# A minibinder against a CopG family protein

A serine at the very end of the target chain marks the site for this design. It lies at the edge of a sheet of strands, whose face displays mostly hydrophobic side chains bordered by a few charged ones. The target is a CopG family ribbon-helix-helix protein from a Candidatus Methanomethylophilaceae archaeon, and the binder was a 64-residue miniprotein. Every structure and every change in binding that we will discuss was computed, and none was measured.

Target sequence: MGIVSVSLDDESMESLDAIASAFGLKGRSEAVRLAIRTTVAELKDEEEFNGPVEGVMIIVHEHHCNQWVNLIQHKYNEAIKTQMHSHLKNGKCLELMIISGDGASIKDMMHEIQSTGEAKYLKFVRS

Starting binder: SEEEEEKAEKMERLRRAVQELMRIKRSLGGDVNDPEFQSQLRRIAEILARMKGIEAKEDYFKVQ

Here is the predicted structure of the unmutated complex.
């Protein structure tokens, strides 16, 4: 374990406090460690999406919020090989999309889905 | 051989993906033994296996 001193602006300090509060952490040191682990995971995810990818995209959304799903299906049609739709007991919809396409496009797809604010759950299971 | 190692790696990744899908279904409050889900899961696994040039094994679908 090492100790380092860093200088952070007010915005960064506020962000660490926000992270600590949101995740129930005791202080800024824990928030920094979490942020480092999260960033490392993001870097590894970007490497995983280098080149072609195959897998299953899992999306949960509210029953009445299907217009954006249709737009996503249209825009990313080439990468979506098959789609299956189910209803969950809690009134939500489960979408399962079999994916085969360029990794960068799939990252864009996930970002676009998340940016809608309508996906209650989003995960890509790479096979 | 290199070819055998690549096939084994693809099979293991498919097995993990199938198991992960079942885990996700359970975490969303579903029953992994539901016949319709199992049918969908097997279709997904078959499509993925075909894309990879391998075959899915029955033990991939066993609930842990």
């Amino acid at each position: 374990m090492g100790i380092v001193s860093v200088s952070l602006d007010d915005e960064s300090m506020e962000s660490l406090d926000a992270i600590a509060s949101a995740f129930g952490l005791k202080g800024r040191s824990e928030a920094v460690r979490l942020a480092i682990r999260t960033t490392v995971a993001e870097l590894k995810d970007e490497e995983e999406f280098n080149g072609p990818v195959e897998g299953v995209m899992i999306i949960v959304h509210e029953h009445h919020c299907n217009q954006w799903v249709n737009l996503i299906q249209h825009k990313y049609n080439e990468a979506i090989k098959t789609q299956m739709h189910s209803h969950l007991k809690n009134g939500k919809c489960l979408e399962l999309m079999i994916i085969s396409g360029d990794g960068a496009s799939i990252k864009d797809m996930m970002h676009e889905i998340q940016s809608t604010g309508e996906a209650k759950y989003l995960k890509f299971v790479r096979s | 051989s290199e070819e055998e190692e690549e096939k084994a790696e693809k099979m293991e990744r498919l097995r993990r993906a199938v198991q992960e899908l079942m885990r996700i279904k359970r975490s969303l409050g579903g029953d992994v033994n539901d016949p319709e889900f199992q049918s969908q899961l097997r279709r997904i696994a078959e499509i993925l296996a075909r894309m990879k040039g391998i075959e899915a094994k029955e033990d991939y679908f066993k609930v842990q």

The binder laid two helices across the sheet, both reaching that terminal serine, the target's Ser127. At each step a script edited the working design, meaning the best one so far, and the variant was compared with it.

## Leu21→Arg

With Leu21→Arg, the binder was predicted to bind far more weakly. In the first helix, leucine had rested on the target's Val56 and Ile58, whereas the arginine variant could not be placed reliably. Burying a charge against such hydrophobic side chains was probably too costly. We kept the starting design.

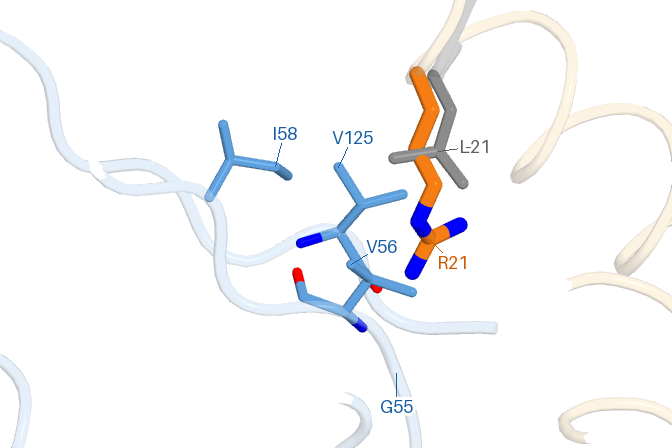
Leu21→Arg overlaid on the earlier pose near Val56, Ile58 and Val125, with the old side chain gray, the new one orange and target residues blue. Here and below, any dashes link polar atoms that lie close in one sampled model; the text follows the consensus of the predictions, so the two can differ.

## Ala17→Asp / Arg43→Pro / Lys52→Gln

Predicted affinity was much lower after Ala17→Asp / Arg43→Pro / Lys52→Gln. Ala17 had touched the target's Ser127, and Arg43, in the second helix, had leaned on its Met84. Lys52 had formed a salt bridge with the target's Glu54 and hydrogen bonds to Ser127. No dependable pose remained. Proline inside a helix and the lost positive charge were both plausible causes, which this step could not separate.

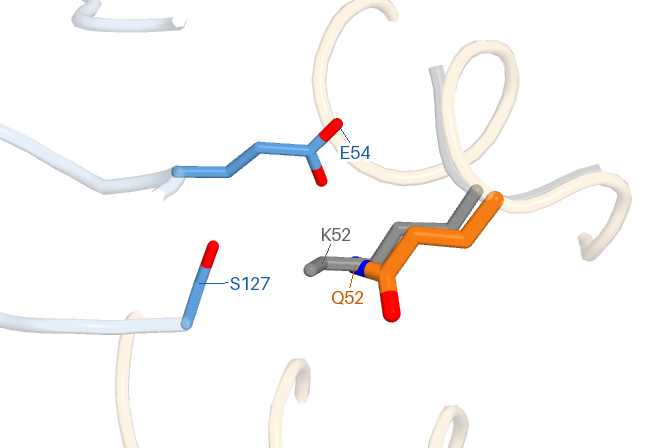
Lys52→Gln overlaid on the earlier pose beside the target's Glu54 and Ser127.

## Arg13→Met

The predicted effect of Arg13→Met was strongly negative. This first-helix arginine had hydrogen-bonded to the backbone of the target's Ser127, despite lying near the like-charged Arg126. Methionine removed that repulsion but could not donate the bond, and the pose became uncertain. Perhaps a positive, polar side chain suited the chain end, where a free carboxylate would lie.

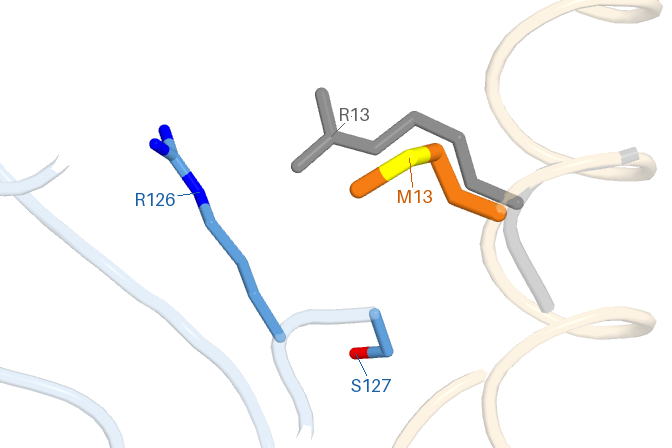
Arg13→Met overlaid on the earlier pose beside the target's Arg126 and Ser127.

## Leu21→Met

Leu21→Met was expected to make a weaker binder. Methionine kept the contacts with the target's Val56 and Ile58 and also reached Leu96, while the binder's Lys25 picked up Ser86, Leu88 and Leu94. However, the binder's Ala17 and Leu48 left Ser127, and its Leu28 left Tyr121. The longer, more flexible side chain may have seated the helices less well. Leucine stayed.

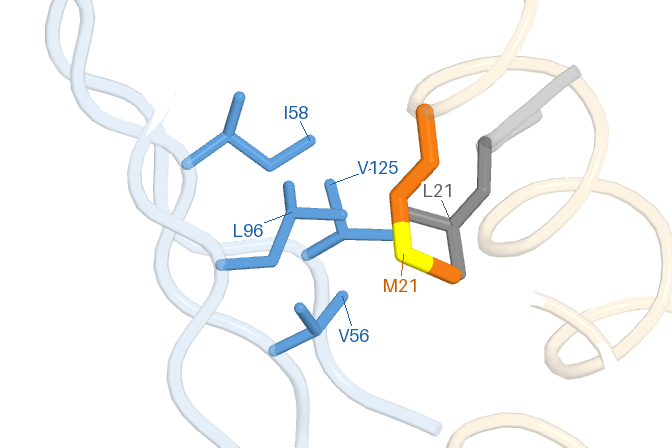
Leu21→Met among the target's Val56, Ile58, Leu96 and Val125.

## Gln40→Met

With Gln40→Met, the binder was predicted to bind more tightly. From the second helix, glutamine had rested only on the target's Met84. Methionine kept that contact and extended to Ser86 and Leu96. A nonpolar side chain of similar length probably suited this largely hydrophobic patch better than an amide did. This became the working design.

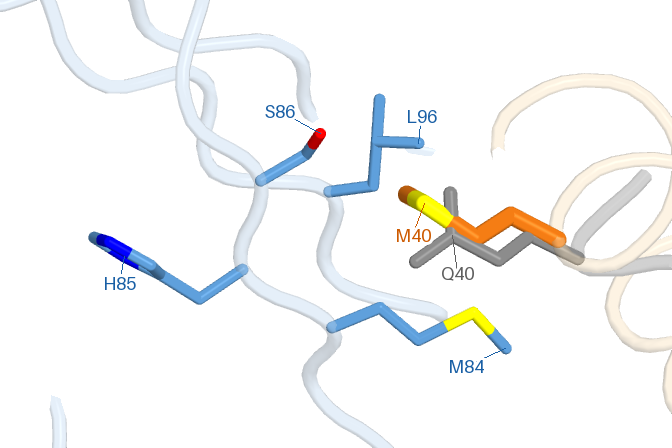
Gln40→Met beside the target's Met84, His85, Ser86 and Leu96.

## Glu5→Ala

Glu5→Ala left predicted affinity essentially unchanged. Neither side chain, early in the first helix, held a lasting contact with the target, so there was presumably little to gain or lose. The edit was not carried forward.

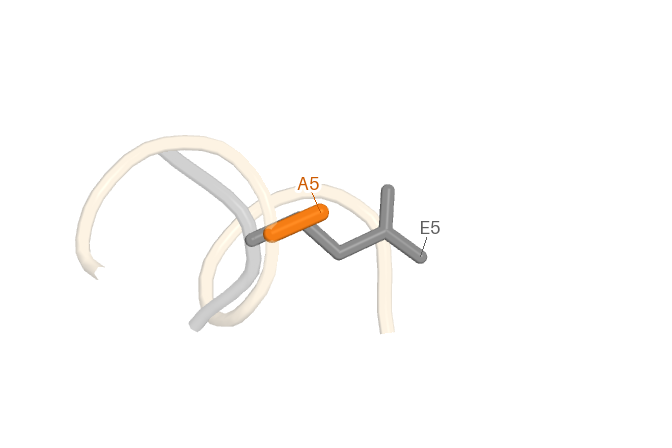
Glu5→Ala, with no target residue near enough to draw.

## Glu9→Ala / Val32→Pro

Predicted affinity was higher with Glu9→Ala / Val32→Pro. Neither position touched the target consistently, before or after, so contacts did not explain the gain. Alanine might have stabilized the first helix, or proline might have stiffened the loop between the helices. Both edits entered the working design.

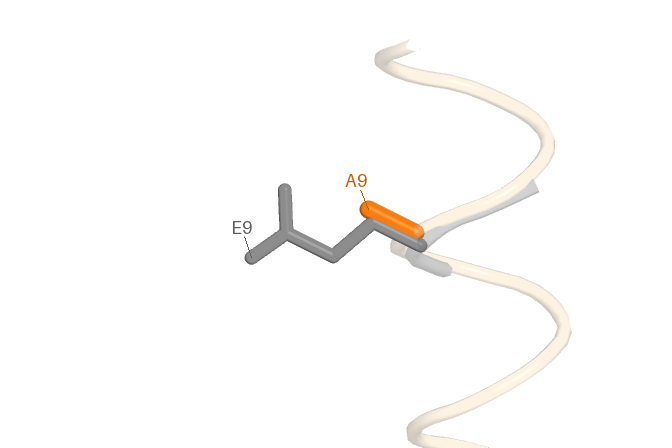
Glu9→Ala, with no target residue near enough to draw.

## Glu20→Met / Arg43→Asn / Leu48→Tyr

Glu20→Met / Arg43→Asn / Leu48→Tyr was expected to give a far weaker binder. The original residues had lain against the target's Val125, Met84 and Ser127, respectively, and the variant found no trustworthy pose. Tyrosine may have crowded the chain end, though both the other edits removed a charge, and the blame could not be assigned.

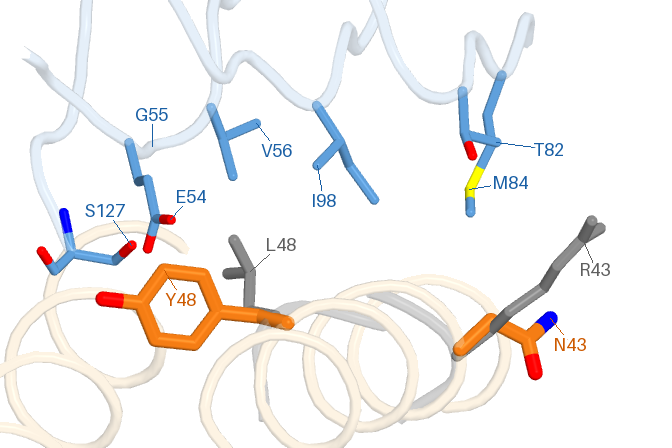
Leu48→Tyr and Arg43→Asn overlaid on the earlier pose near the target's Glu54, Val56, Met84, Ile98 and Ser127.

## Ile24→Glu

Ile24→Glu had a large negative effect on predicted binding. Isoleucine, in the first helix, had nestled against the target's Ile58, Tyr121 and Lys123. Glutamate made no lasting contact, the pose shifted, and the binder's Arg43 came off Met84. We might have expected an acid to pair with Lys123, but this spot apparently called for hydrophobic packing.

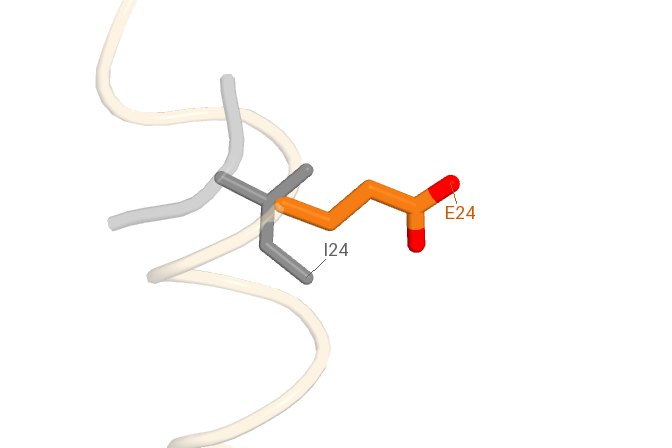
Ile24→Glu, with the old binder overlaid on the new pose and no target residue near enough to draw.

## Lys25→Val / Arg43→Thr / Lys52→Ser

After Lys25→Val / Arg43→Thr / Lys52→Ser, the binder was predicted to bind more weakly. Valine gave up only a glancing contact with the target's Leu88, and threonine still rested on Met84. Serine, however, merely brushed Glu54, losing the lysine's salt bridge and its hydrogen bonds to Ser127. That looked like the main cost, although it was not tested alone.

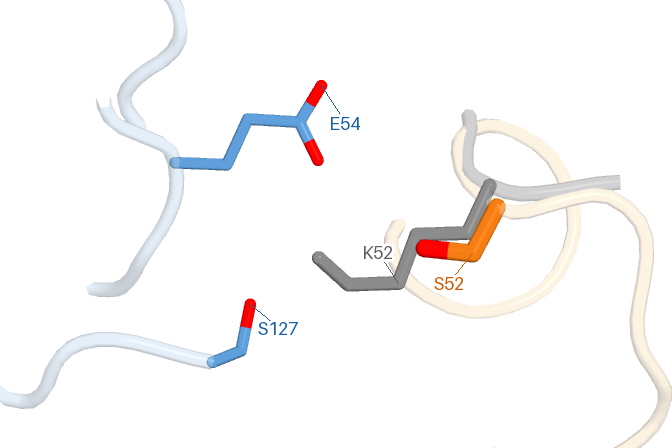
Lys52→Ser beside the target's Glu54 and Ser127.

## Arg43→Lys / Ile47→Val / Lys52→Leu

Predicted affinity was far lower for Arg43→Lys / Ile47→Val / Lys52→Leu, all in the second helix. The model could not settle on a pose. Lysine preserved the charge beside the target's Met84, but valine offered less bulk where isoleucine had met Thr82 and Ile98. Leucine could supply neither a salt bridge to Glu54 nor side-chain hydrogen bonds to Ser127. Any of these changes could have contributed.

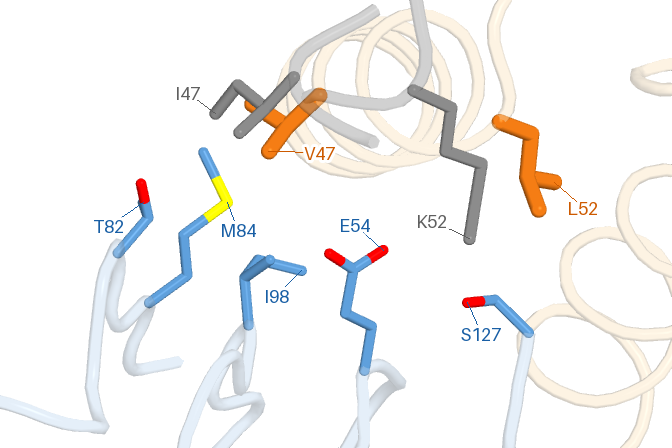
Ile47→Val and Lys52→Leu near the target's Glu54, Thr82, Met84, Ile98 and Ser127.

## Leu48→Met / Lys52→Asp

The predicted effect of Leu48→Met / Lys52→Asp was severely negative. Both original residues had contacted the target's Ser127, and the variant had no convincing pose. Methionine was chemically a mild change, whereas aspartate reversed the charge facing Glu54. Repulsion was therefore a reasonable suspect, though the edits were not separated.

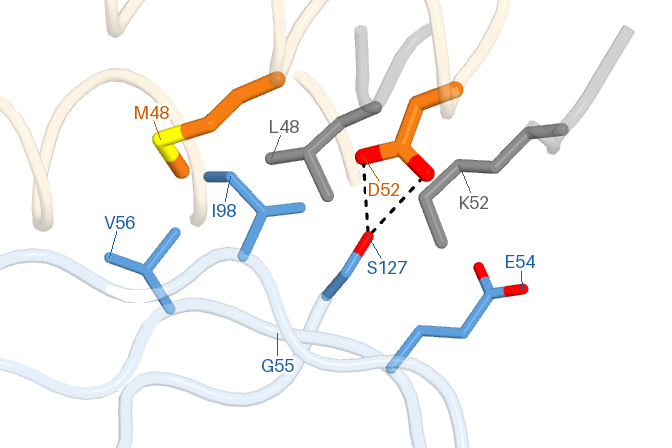
Leu48→Met and Lys52→Asp near the target's Glu54, Val56, Ile98 and Ser127.

## Arg13→Tyr / Leu21→Trp / Ile47→Gln

Arg13→Tyr / Leu21→Trp / Ile47→Gln was expected to be a much weaker binder. Tyrosine removed the positive charge by the target's Ser127, tryptophan brought a large ring to leucine's place on Val56 and Ile58, and glutamine replaced a hydrophobic contact with Thr82 and Ile98. With the pose unresolved, we could not tell which mattered most.

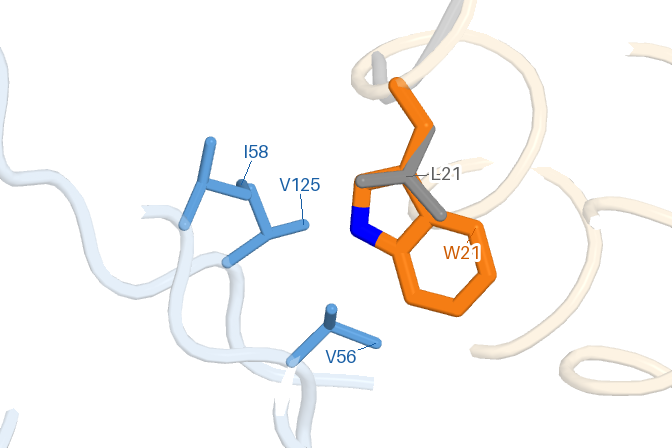
Leu21→Trp overlaid on the earlier pose near the target's Val56, Ile58 and Val125.

## Ala17→Gly / Glu20→Asp / Ile44→Leu

With Ala17→Gly / Glu20→Asp / Ile44→Leu, the binder was predicted to bind much more weakly. Ala17 had touched the target's Ser127, Glu20 its Val125, and Ile44 its Met84, Leu96 and Ile98. The swaps looked conservative, yet no reliable pose emerged. Glycine and aspartate both tend to weaken helices, and leucine branches differently from isoleucine, so small costs may have added up.

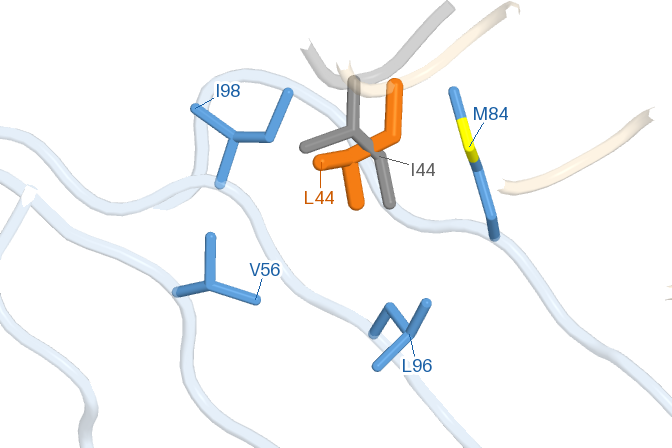
Ile44→Leu among the target's Val56, Met84, Leu96 and Ile98.

## Glu2→Pro

Glu2→Pro had no appreciable effect on predicted binding. Neither residue engaged the target, and proline is usually tolerated at the very start of a helix. The working design kept its glutamate.

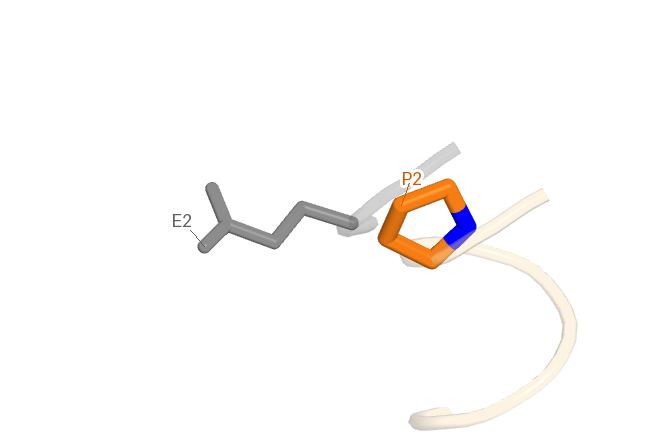
Glu2→Pro, with no target residue near enough to draw.

## Ser27→Gln / Ser39→Gly / Lys62→Glu

Ser27→Gln / Ser39→Gly / Lys62→Glu was expected to be a stronger binder. None of the original residues had held a contact with the target. Gln27, in the first helix, now grazed the target's Tyr121, while Gly39 in the second helix and Glu62 in the tail made no lasting contact. Elsewhere, the binder's Glu36 gained a hydrogen bond to Ser86. A subtle reseating may have helped, but no single edit could be credited. All three were carried forward.

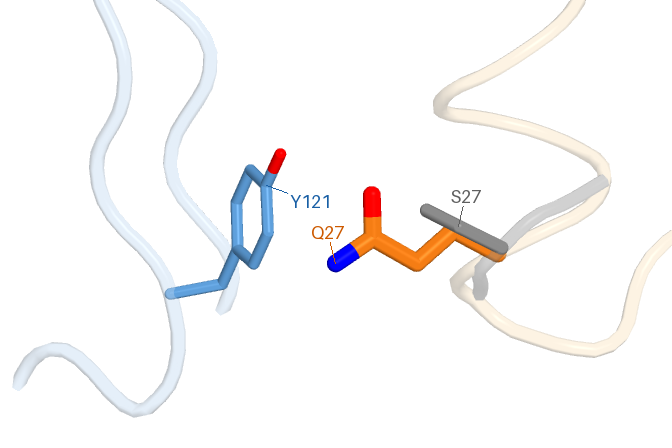
Ser27→Gln beside the target's Tyr121.

## Leu21→Val / Arg23→Ser

Predicted affinity was lower with Leu21→Val / Arg23→Ser. Leucine by now touched the target's Val56, Ile58 and Val125, and the shorter valine lost Val56. Serine removed a positive charge near the target's Lys123, which in principle should have helped. The binder's Glu36 also lost its bond to Ser86, and Leu48 left Ser127. Underfilling at position 21 was a plausible cause, though it was not isolated. We kept the working design.

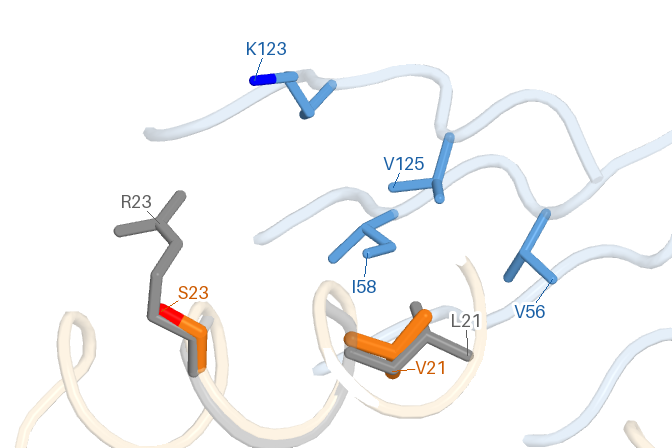
Leu21→Val and Arg23→Ser near the target's Val56, Ile58, Lys123 and Val125.

## The resulting design

The best design carried Glu9→Ala / Ser27→Gln / Val32→Pro / Ser39→Gly / Gln40→Met / Lys62→Glu. It was predicted to bind far more tightly than the starting binder, and its interface was modelled with confidence.

Final binder: SEEEEEKAAKMERLRRAVQELMRIKRQLGGDPNDPEFQGMLRRIAEILARMKGIEAKEDYFEVQ

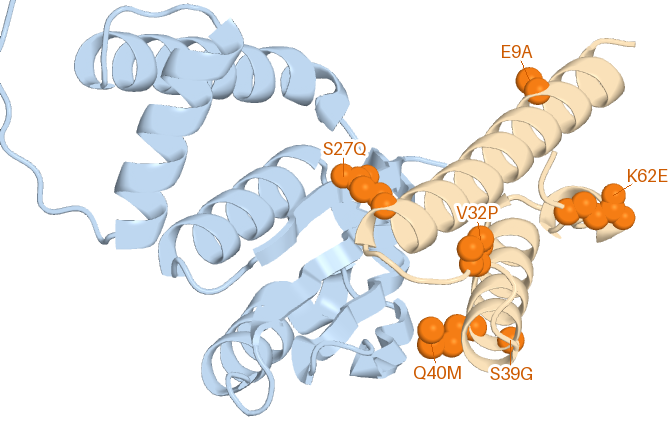
The final complex, with the target pale blue, the binder pale orange and side chains that differ from the start shown as orange spheres.

## What this target wants

The predictions favored a well-fitted hydrophobic layer across the sheet. In the binder's first helix, that meant Leu21 on the target's Val56, Ile58 and Val125, with Ile24 on Ile58, Tyr121 and Lys123. In the second helix, it meant Met40 across Met84, Ser86 and Leu96, the only gain traced to a single edit. The binder's Leu28, Ile44, Ile47 and Leu48 extended this layer, although none was tested alone.

Around it, the models favored positive, hydrogen-bonding side chains near the target's chain end: Arg13 by Ser127, and Lys52 between Glu54 and Ser127. Every variant lacking either had lower predicted affinity, though Lys52 was only ever changed alongside other residues. The final model also paired the binder's Glu20 with Lys123 and its Glu36 with Ser86.

The predictions argued against charges at binder positions 21 and 24, against side chains longer, bulkier or shorter than leucine at 21, and against removing the positive charges at 13 and 52. They left the most freedom at positions with little or no target contact, where some edits were neutral and others accompanied predicted gains.